Nanobody variants against a MarR-type helix-turn-helix protein

The target was an HTH MarR-type domain-containing protein from Bacilli. The modelled site was largely helical and combined two distant stretches of its sequence, presenting acidic side chains alongside aromatic and aliphatic ones.

Target sequence: MDLRKLSQLLYQIKIISQEGTALFEKKTGFSLTRYELLMFLSEHGECLQSQIQLEMKIDNAAISRHLKILEEKGYVIRKRNPENNREVFVLLSEKATKELAQCEKDHQNSNNSLCLSLSEKELIELTRLLDKLYQNTDE

Starting nanobody (VHH, 117 residues): EVQLVESGGGLVQPGGSLTLSCAASGFTFSKYDMAWYRQAPGKKRELVAYINDRGIIAYMKSVKGRFTISRDNAKNSVYLQMNSLRAEDTAVYYCAARFNWFGLQYWGQGTLVTVSS

In silico complex, binder last:
Amino acid sequence: MDLRKLSQLLYQIKIISQEGTALFEKKTGFSLTRYELLMFLSEHGECLQSQIQLEMKIDNAAISRHLKILEEKGYVIRKRNPENNREVFVLLSEKATKELAQCEKDHQNSNNSLCLSLSEKELIELTRLLDKLYQNTDE
Amino acid sequence: EVQLVESGGGLVQPGGSLTLSCAASGFTFSKYDMAWYRQAPGKKRELVAYINDRGIIAYMKSVKGRFTISRDNAKNSVYLQMNSLRAEDTAVYYCAARFNWFGLQYWGQGTLVTVSS
């Protein structure tokens, strides 16, 4: 693949990501990143802020900003580790648990669901290819 | 290709124990996050236990203290030790793998666990 074709592919991914993120927020009311943060907490329970940063590949300033917004909205609770003041535990609130469940229900039952023109099989294959691209950058 | 093969399911009485095993192939096992999910008839598939590539572990609330997840990177295997089994633990148990939180999740075919008197 020559450089021009590679640059065109990467530019397409960039534009799709920008528009897809905007669409997700418009349809769900959650920023994509903050939704993923809430879903991470929903799956893993109470976690260190540093664990979330590591697992989600979010820089330190960005994770602090997102968690502050979520805390101000009542979606997360942050607690300092009494054994180590530099460690912060993060917990999903009951409010967030209820709203995430409602958001999923609305998605499945509503004409406001996200519309993708890809079949389920095509979505799985696209995700596999994106995962393959990502793994190569990690090696 | 990626394969996850579960074993160790069966019939057990309440209060009994089982060990589930999952043999993995087709990827660099030590770099992947591993999990066990379960699905009872008529219910959604739910995360039971999770262990990432750095050894960080999480359990669903109802199994915490009763189940133990572990991994053996030399044998490309993940295990679920299930103790103090209850009727509500009856389900098909699935091994799952992904490279990271946002990666494609791979699934095994499942192994049936039945807890019954």
């Amino acid at each position: 693949m020559d450089l021009r074709k590679l640059s065109q592919l990467l530019y397409q991914i960039k534009i799709i990501s920008q528009e897809g993120t905007a669409l997700f927020e418009k349809k769900t009311g959650f920023s994509l990143t903050r939704y993923e943060l809430l879903m991470f907490l929903s799956e893993h329970g109470e976690c260190l802020q540093s664990q979330i940063q590591l697992e989600m590949k979010i820089d330190n300033a960005a994770i602090s900003r997102h968690l502050k917004i979520l805390e101000e909205k009542g979606y997360v609770i942050r607690k300092r580790n009494p054994e180590n003041n530099r460690e912060v535990f993060v917990l999903l609130s009951e409010k967030a648990t209820k709203e995430l469940a409602q958001c999923e229900k609305d998605h499945q039952n509503s004409n406001n669901s996200l519309c993708l023109s890809l079949s389920e099989k095509e979505l799985i294959e696209l995700t596999r290819l994106l995962d393959k691209l990502y793994q190569n950058t990690d090696e | 290709e990626v394969q996850l093969v579960e074993s160790g399911g069966g019939l057990v009485q309440p209060g009994g124990s089982l060990t589930l095993s999952c043999a993995a192939s087709g990827f660099t096992f030590s770099k992947y996050d591993m999990a066990w999910y379960r699905q009872a008839p008529g219910k959604k598939r739910e995360l039971v236990a999770y262990i990432n590539d750095r050894g960080i572990i999480a359990y669903m609330k109802s199994v915490k203290g009763r189940f133990t997840i572990s991994r053996d990177n030399a044998k490309n295997s993940v295990y679920l030790q299930m103790n103090s089994l209850r009727a509500e633990d009856t389900a098909v148990y699935y091994c799952a793998a992904r490279f990271n939180w946002f990666g494609l999740q791979y699934w095994g075919q499942g192994t049936l666990v039945t807890v019954s008197s």

All structures and binding outcomes were computational estimates, and none was measured. Residues were numbered sequentially along each chain, not by an antibody scheme.

In the starting model, the binder's CDR3 reached from target Glu36 and Phe40 to the C-terminal helix around Tyr134. CDR2 lay against target His44, Gln51, Leu54 and Glu55, while the binder's framework residues Tyr37 and Leu47 met target Glu43. Each trial mutated the best design so far, termed the incumbent, and was compared with it.

Trial 1 combined F99I and N100Y in CDR3. Phe99 had rested on target Tyr134, Gln135 and Asp138, and Asn100 had grazed Tyr134. There was reason to expect that the pair made binding much weaker. No reliable pose emerged, and the effects of the two mutations could not be separated.

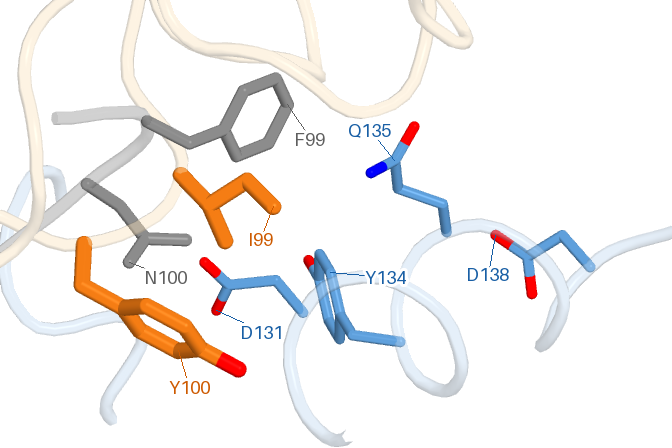
F99I and N100Y near target Asp131, Tyr134, Gln135 and Asp138, with old side chains in gray, new ones in orange and target residues in blue. Each close-up shows one of several predicted models, with close polar atoms joined by dashes; the text counts only contacts that most of the models share.

Trial 2 made F99H alone, replacing the phenyl ring that lay on the target's C-terminal helix. Predicted affinity was classed as compromised. The binder could not be placed with confidence, but the smaller, more polar imidazole may have been a poorer packing partner for target Tyr134.

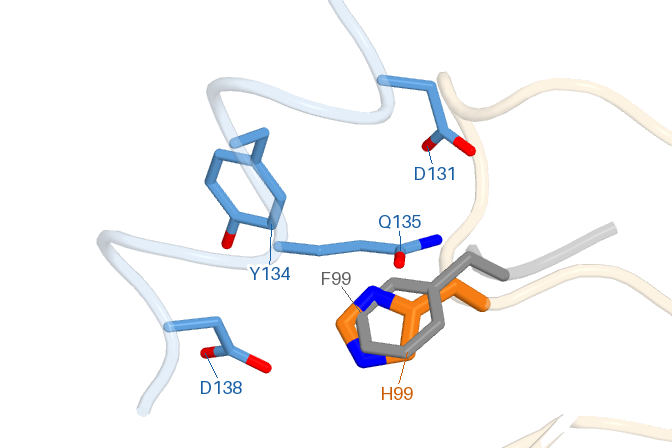
F99H with target Asp131, Tyr134, Gln135 and Asp138.

Trial 3 paired R98T with F99Y. In CDR3, Arg98 had formed a salt bridge with target Glu43, while Phe99 lay against target Tyr134. With both mutations in the binder, computed affinity fell sharply. The pose was uncertain. Removing a positive charge from an acidic site was a plausible cause, although R98T was not tested alone.

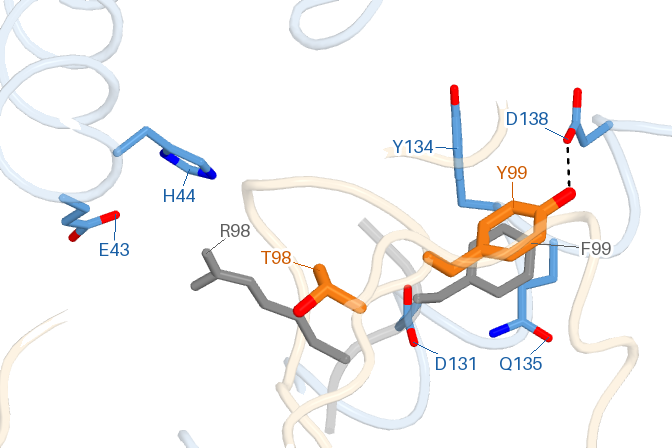
R98T and F99Y with target Glu43, His44, Tyr134 and Asp138.

Trial 4 introduced A58L, F99H and W101F. Ala58 in CDR2 had brushed target His44, and Phe99 had covered target Tyr134. Trp101 in CDR3 had hydrogen-bonded to target Glu36 and nestled against Met39, Phe40, Glu43 and His44. The set was predicted to be highly detrimental relative to the incumbent, and it gave no dependable pose. The loss exceeded that of F99H alone, suggesting a further cost from the bulkier leucine, the missing indole or both.

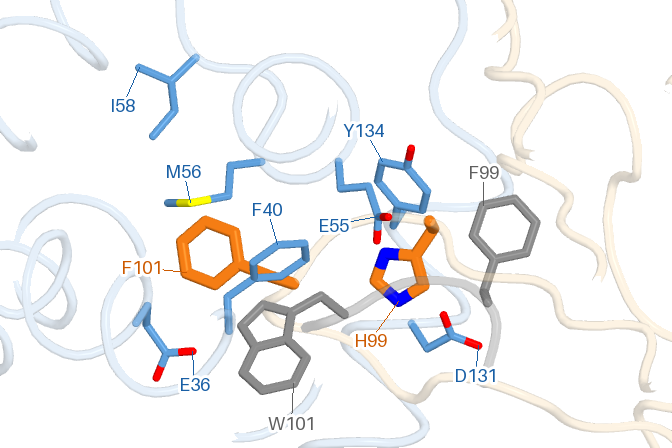
W101F and F99H with target Glu36, Phe40, Met56 and Tyr134.

Trial 5 made I56M in CDR2, where isoleucine had touched target Gln51. Given this mutation, the model expected essentially unaltered binding, and the starting design remained the incumbent. Methionine lay against target Leu54 instead, apparently exchanging one modest contact for another.

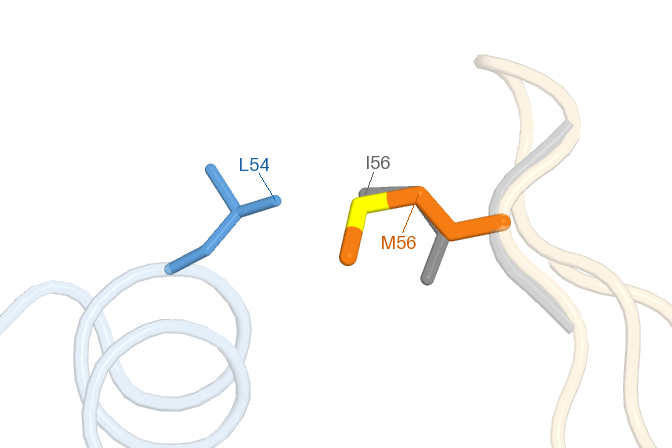
I56M beside target Leu54, with the old binder laid onto the new pose.

Trial 6 combined R54K in CDR2 with F99V and F102Y in CDR3. Binder Arg54 had contacted target Leu54, Phe99 the target's C-terminal helix, and Phe102 target Lys57 and Tyr134. There was reason to expect stronger binding, and all three mutations were carried forward. In a shifted pose, Lys54 had no stable partner, Val99 met target Asp131, Tyr134 and Gln135, and Tyr102 lay against target Glu36 and Met56, hydrogen-bonding to the latter's backbone. Binder Ile56 and Ala58 gained contacts, while Leu47, Tyr50 and Asn52 lost some. The new hydrogen bond or the repositioning may have helped, but no single mutation could be credited.

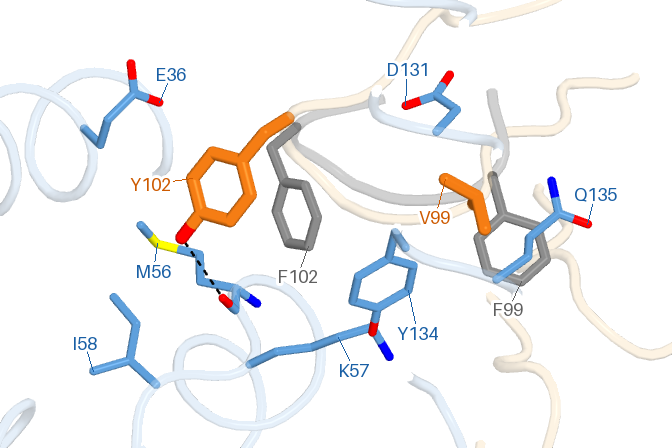
F99V and F102Y with target Glu36, Met56, Lys57, Asp131, Tyr134 and Gln135.

Trial 7 made V99L, lengthening the side chain that touched target Asp131, Tyr134 and Gln135. Modelled affinity fell into the compromised class. Leucine kept the same partners, but binder Ala58, Asn100 and Leu104 lost contact with target Gln51, Tyr134 and Thr127, respectively. In this background, the extra bulk may have nudged the binder out of place.

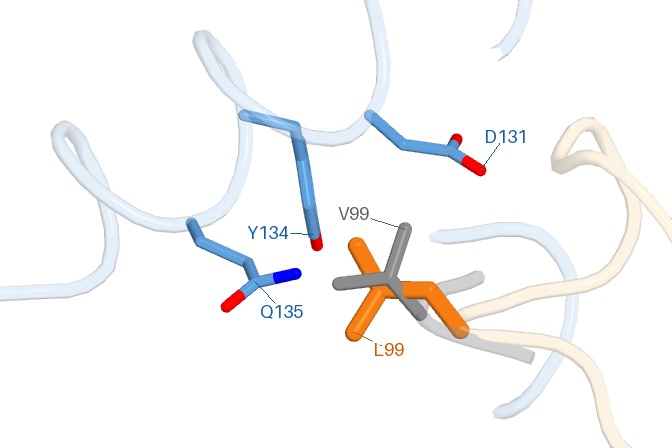
V99L with target Asp131, Tyr134 and Gln135.

Trial 8 made N100L. The incumbent's Asn100 had lain against target Lys57 and Tyr134. When leucine was put there, predicted affinity dropped steeply. No trustworthy pose was available to explain this, though asparagine's small polar amide may have supported the shape of CDR3.

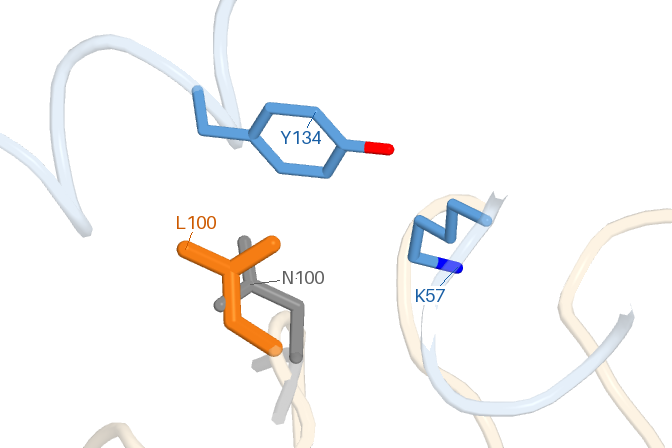
N100L with target Lys57 and Tyr134.

Trial 9 made A58N in CDR2, where alanine had touched target Gln51. The mutation was predicted to be beneficial for binding and joined the incumbent. Asn58 hydrogen-bonded to target His44 and Gln51, which a methyl group could not do, and this probably accounted for the gain. Binder Tyr37, Leu47 and Tyr50 also settled against target Glu43 or His44, although Ile56, Trp101 and Tyr102 of the binder gave up some packing.

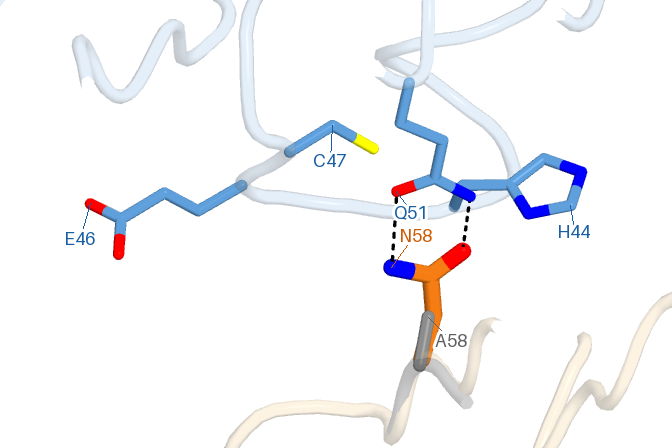
A58N with target His44, Glu46, Cys47 and Gln51, the old binder laid onto the new pose.

Trial 10 paired Y50V with V99L. Tyr50 in CDR2 had lain across target His44 and Glu55, hydrogen-bonding to the latter, and Val99 had sat on the target's C-terminal helix. Given both mutations, the model expected greatly diminished binding. Val50 scarcely reached target His44, whereas Leu99 kept valine's partners. Loss of the tyrosine ring and hydroxyl was the likelier main cause, though it was not isolated.

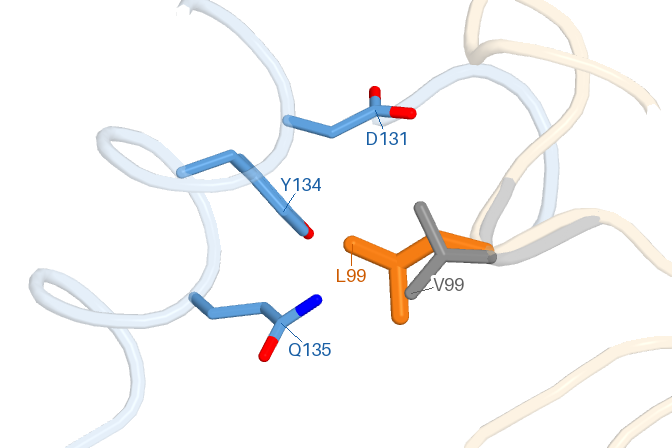
V99L with target Asp131, Tyr134 and Gln135.

Trial 11 combined K54T and V99E. In this incumbent, Lys54 had leaned on target Leu54, and Val99 on target Asp131, Tyr134 and Gln135. There was reason to expect far weaker binding. No convincing pose was found. A carboxylate near target Asp131 and Asp138 could have been repelled, but K54T may also have contributed.

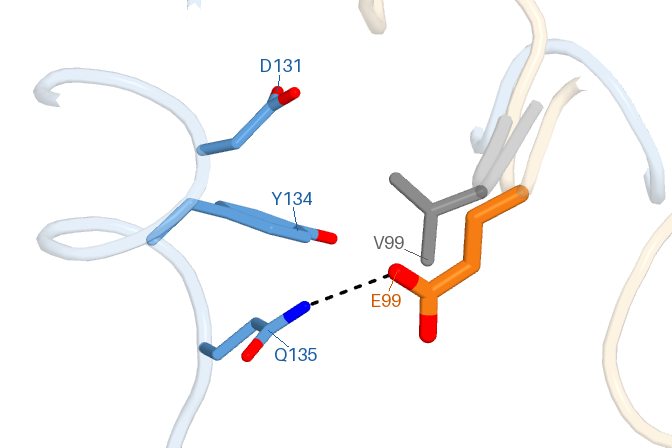
V99E with target Asp131, Tyr134 and Gln135.

Trial 12 made W101R, replacing the indole that bonded to target Glu36 and contacted Met39, Phe40, Glu43 and His44. Computed affinity was classed as compromised. Arg101 still touched target Phe40 and formed a salt bridge with Glu43, but binder Tyr37 and Leu47 lost their hold on that glutamate. The charge pair apparently did not repay the lost aromatic packing and framework contacts.

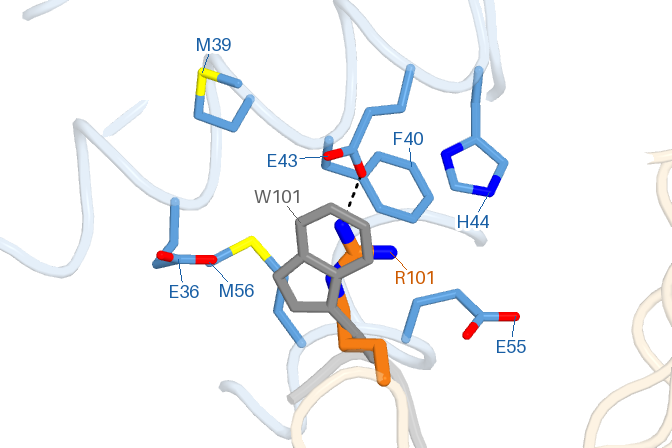
W101R with target Glu36, Met39, Phe40, Glu43 and His44.

Trial 13 made Y102F. The incumbent's Tyr102 had only skimmed target Glu55, Lys57, Thr127 and Tyr134. With phenylalanine in its place, predicted affinity fell. Phe102 rested on target Glu36 and Met56, but CDR2 lost contacts, including the hydrogen bond from Asn58 to target Gln51. The local packing did not explain the decline, which may have arisen from those more distant losses.

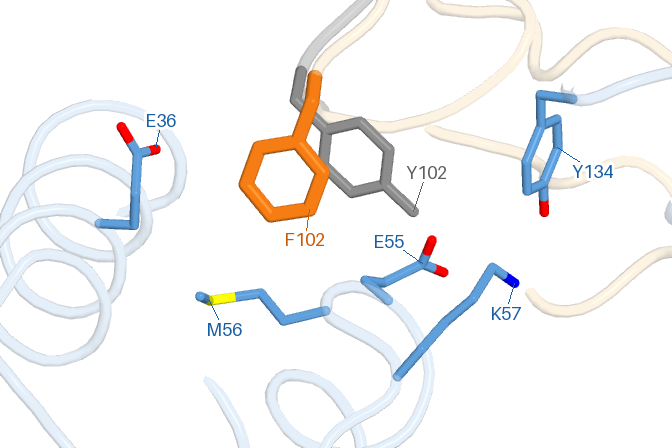
Y102F with target Glu36, Glu55, Met56, Lys57 and Tyr134.

Trial 14 made N100E, where asparagine had rested on target Tyr134. Relative to the incumbent, this was predicted to be severely detrimental, and the pose was unresolved. Nearby target carboxylates may have repelled glutamate. However, variants carrying leucine or tyrosine here had also fared badly, suggesting that the loop depended on asparagine's size or geometry.

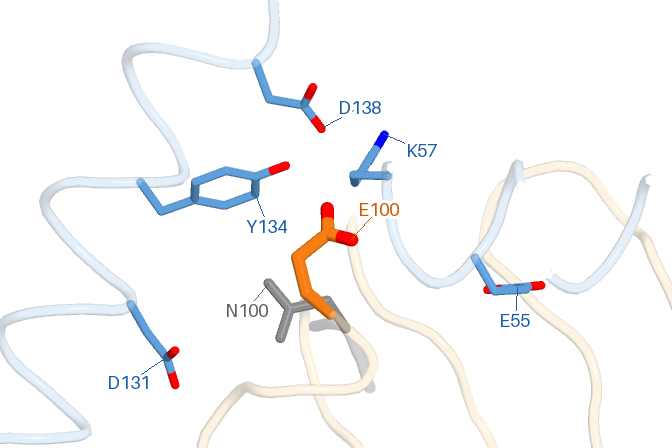
N100E with target Glu55, Lys57, Asp131, Tyr134 and Asp138.

Trial 15 combined V99L and Y102F. Val99 had contacted target Asp131, Tyr134 and Gln135, while Tyr102 had made only glancing contacts. Given the pair, the model expected improved binding, and the variant became the incumbent. Leu99 lay on target Asp131 and Gln135, Phe102 on target Lys57 and Tyr134, and binder Leu104 gained target Thr127 and Arg128. Each mutation had been unfavorable alone, although V99L was tested singly only before A58N. The two positions therefore seemed coupled, perhaps because Phe102 took up target Tyr134 as residue 99 left it.

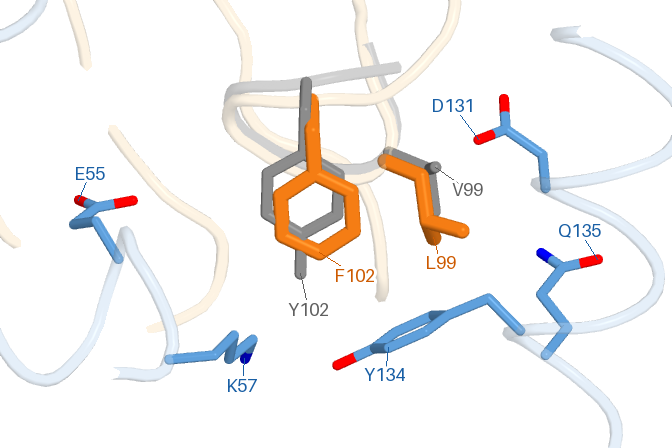
V99L and Y102F with target Glu55, Lys57, Asp131, Tyr134 and Gln135.

Trial 16 introduced N58G and F102N. Asn58 had hydrogen-bonded to target His44 and Gln51, and Phe102 had lain against target Lys57 and Tyr134. There was reason to expect that the pair weakened binding greatly. Gly58 made no lasting contact, Asn102 only grazed target Glu36 and Thr127, and binder Tyr50 traded target Glu55 for Gln51. Both the missing amide and the missing ring could have contributed.

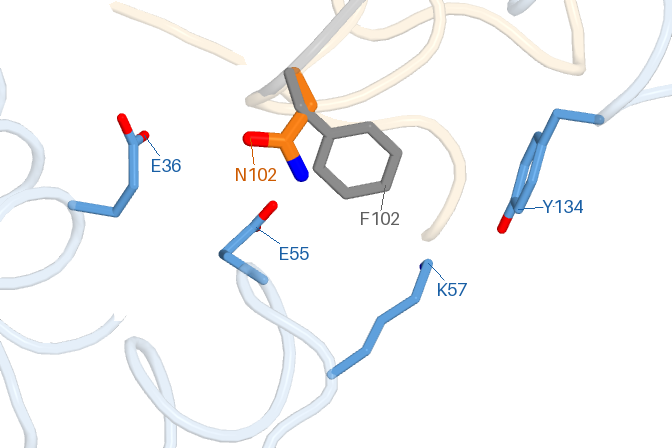
F102N with target Glu36, Glu55, Lys57 and Tyr134.

Trial 17 made Y32F in CDR1, where tyrosine had lightly touched target Gln135. Predicted affinity was classed as essentially unaltered, and the incumbent was retained. Phenylalanine made the same marginal contact, suggesting that the hydroxyl added little in this pose.

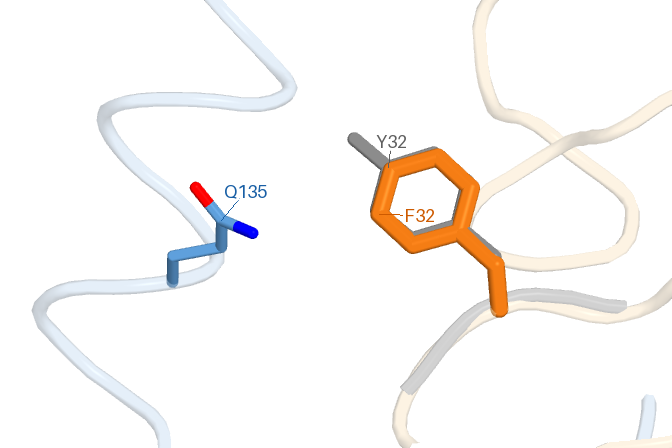
Y32F beside target Gln135.

Trial 18 combined D33S in CDR1 with L99Y and G103S in CDR3. Asp33 had sat near the like-charged target Glu55, Leu99 had met target Asp131 and Gln135, and Gly103 had brushed target Thr127 and Asp131. With these mutations in the binder, computed affinity held roughly steady, and they were not adopted. Ser33 removed the charge conflict, Tyr99 lay along target Tyr134 and Gln135 and hydrogen-bonded to Asp138, and Ser103 bonded to target Asp131. The cost of desolvating polar groups, or binder Leu104's loss of target Arg128, may have offset these gains.

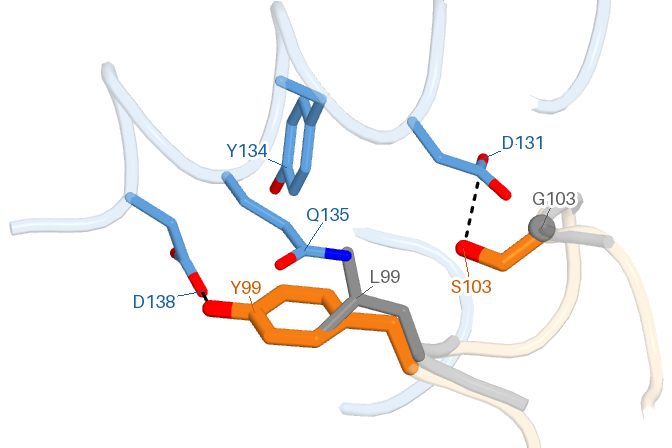
L99Y and G103S with target Asp131, Tyr134, Gln135 and Asp138.

The best design overall came from trial 15 and differed from the start by R54K, A58N and F99L, position 102 having returned to phenylalanine. Its interface was modelled with confidence, and its predicted binding was far better than that of the start.

Final sequence: EVQLVESGGGLVQPGGSLTLSCAASGFTFSKYDMAWYRQAPGKKRELVAYINDKGIINYMKSVKGRFTISRDNAKNSVYLQMNSLRAEDTAVYYCAARLNWFGLQYWGQGTLVTVSS

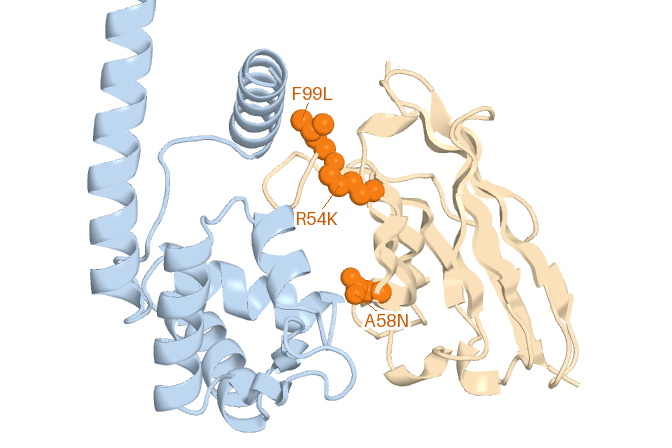
The whole final complex, with the target in pale blue, the binder in pale orange and side chains that differ from the start as orange spheres.

Overall, the predictions favored a binder that met the target's polar residues with hydrogen bonds and complementary charge. Binder Asn58 engaged target His44 and Gln51, binder Tyr50 and Asn52 engaged target Glu55, and binder Tyr37 and Arg98 engaged target Glu43. In CDR3 they also favored large hydrophobic side chains: Trp101 against target Met39 and Phe40 with a hydrogen bond to Glu36, and Leu104 against target Ile124, Thr127 and Arg128. Binder positions 99 and 102 were best chosen together, as an aliphatic and an aromatic residue, with leucine and phenylalanine ranking highest.

The predictions tolerated conservative changes at binder positions 32 and 56, and tyrosine at 99 in one combination. They disfavored replacing binder Asn100 or Trp101 and placing histidine at 99. On the less direct evidence of combined mutations, they also disfavored a negative charge at binder position 99 and smaller side chains at positions 50, 58, 98 and 102.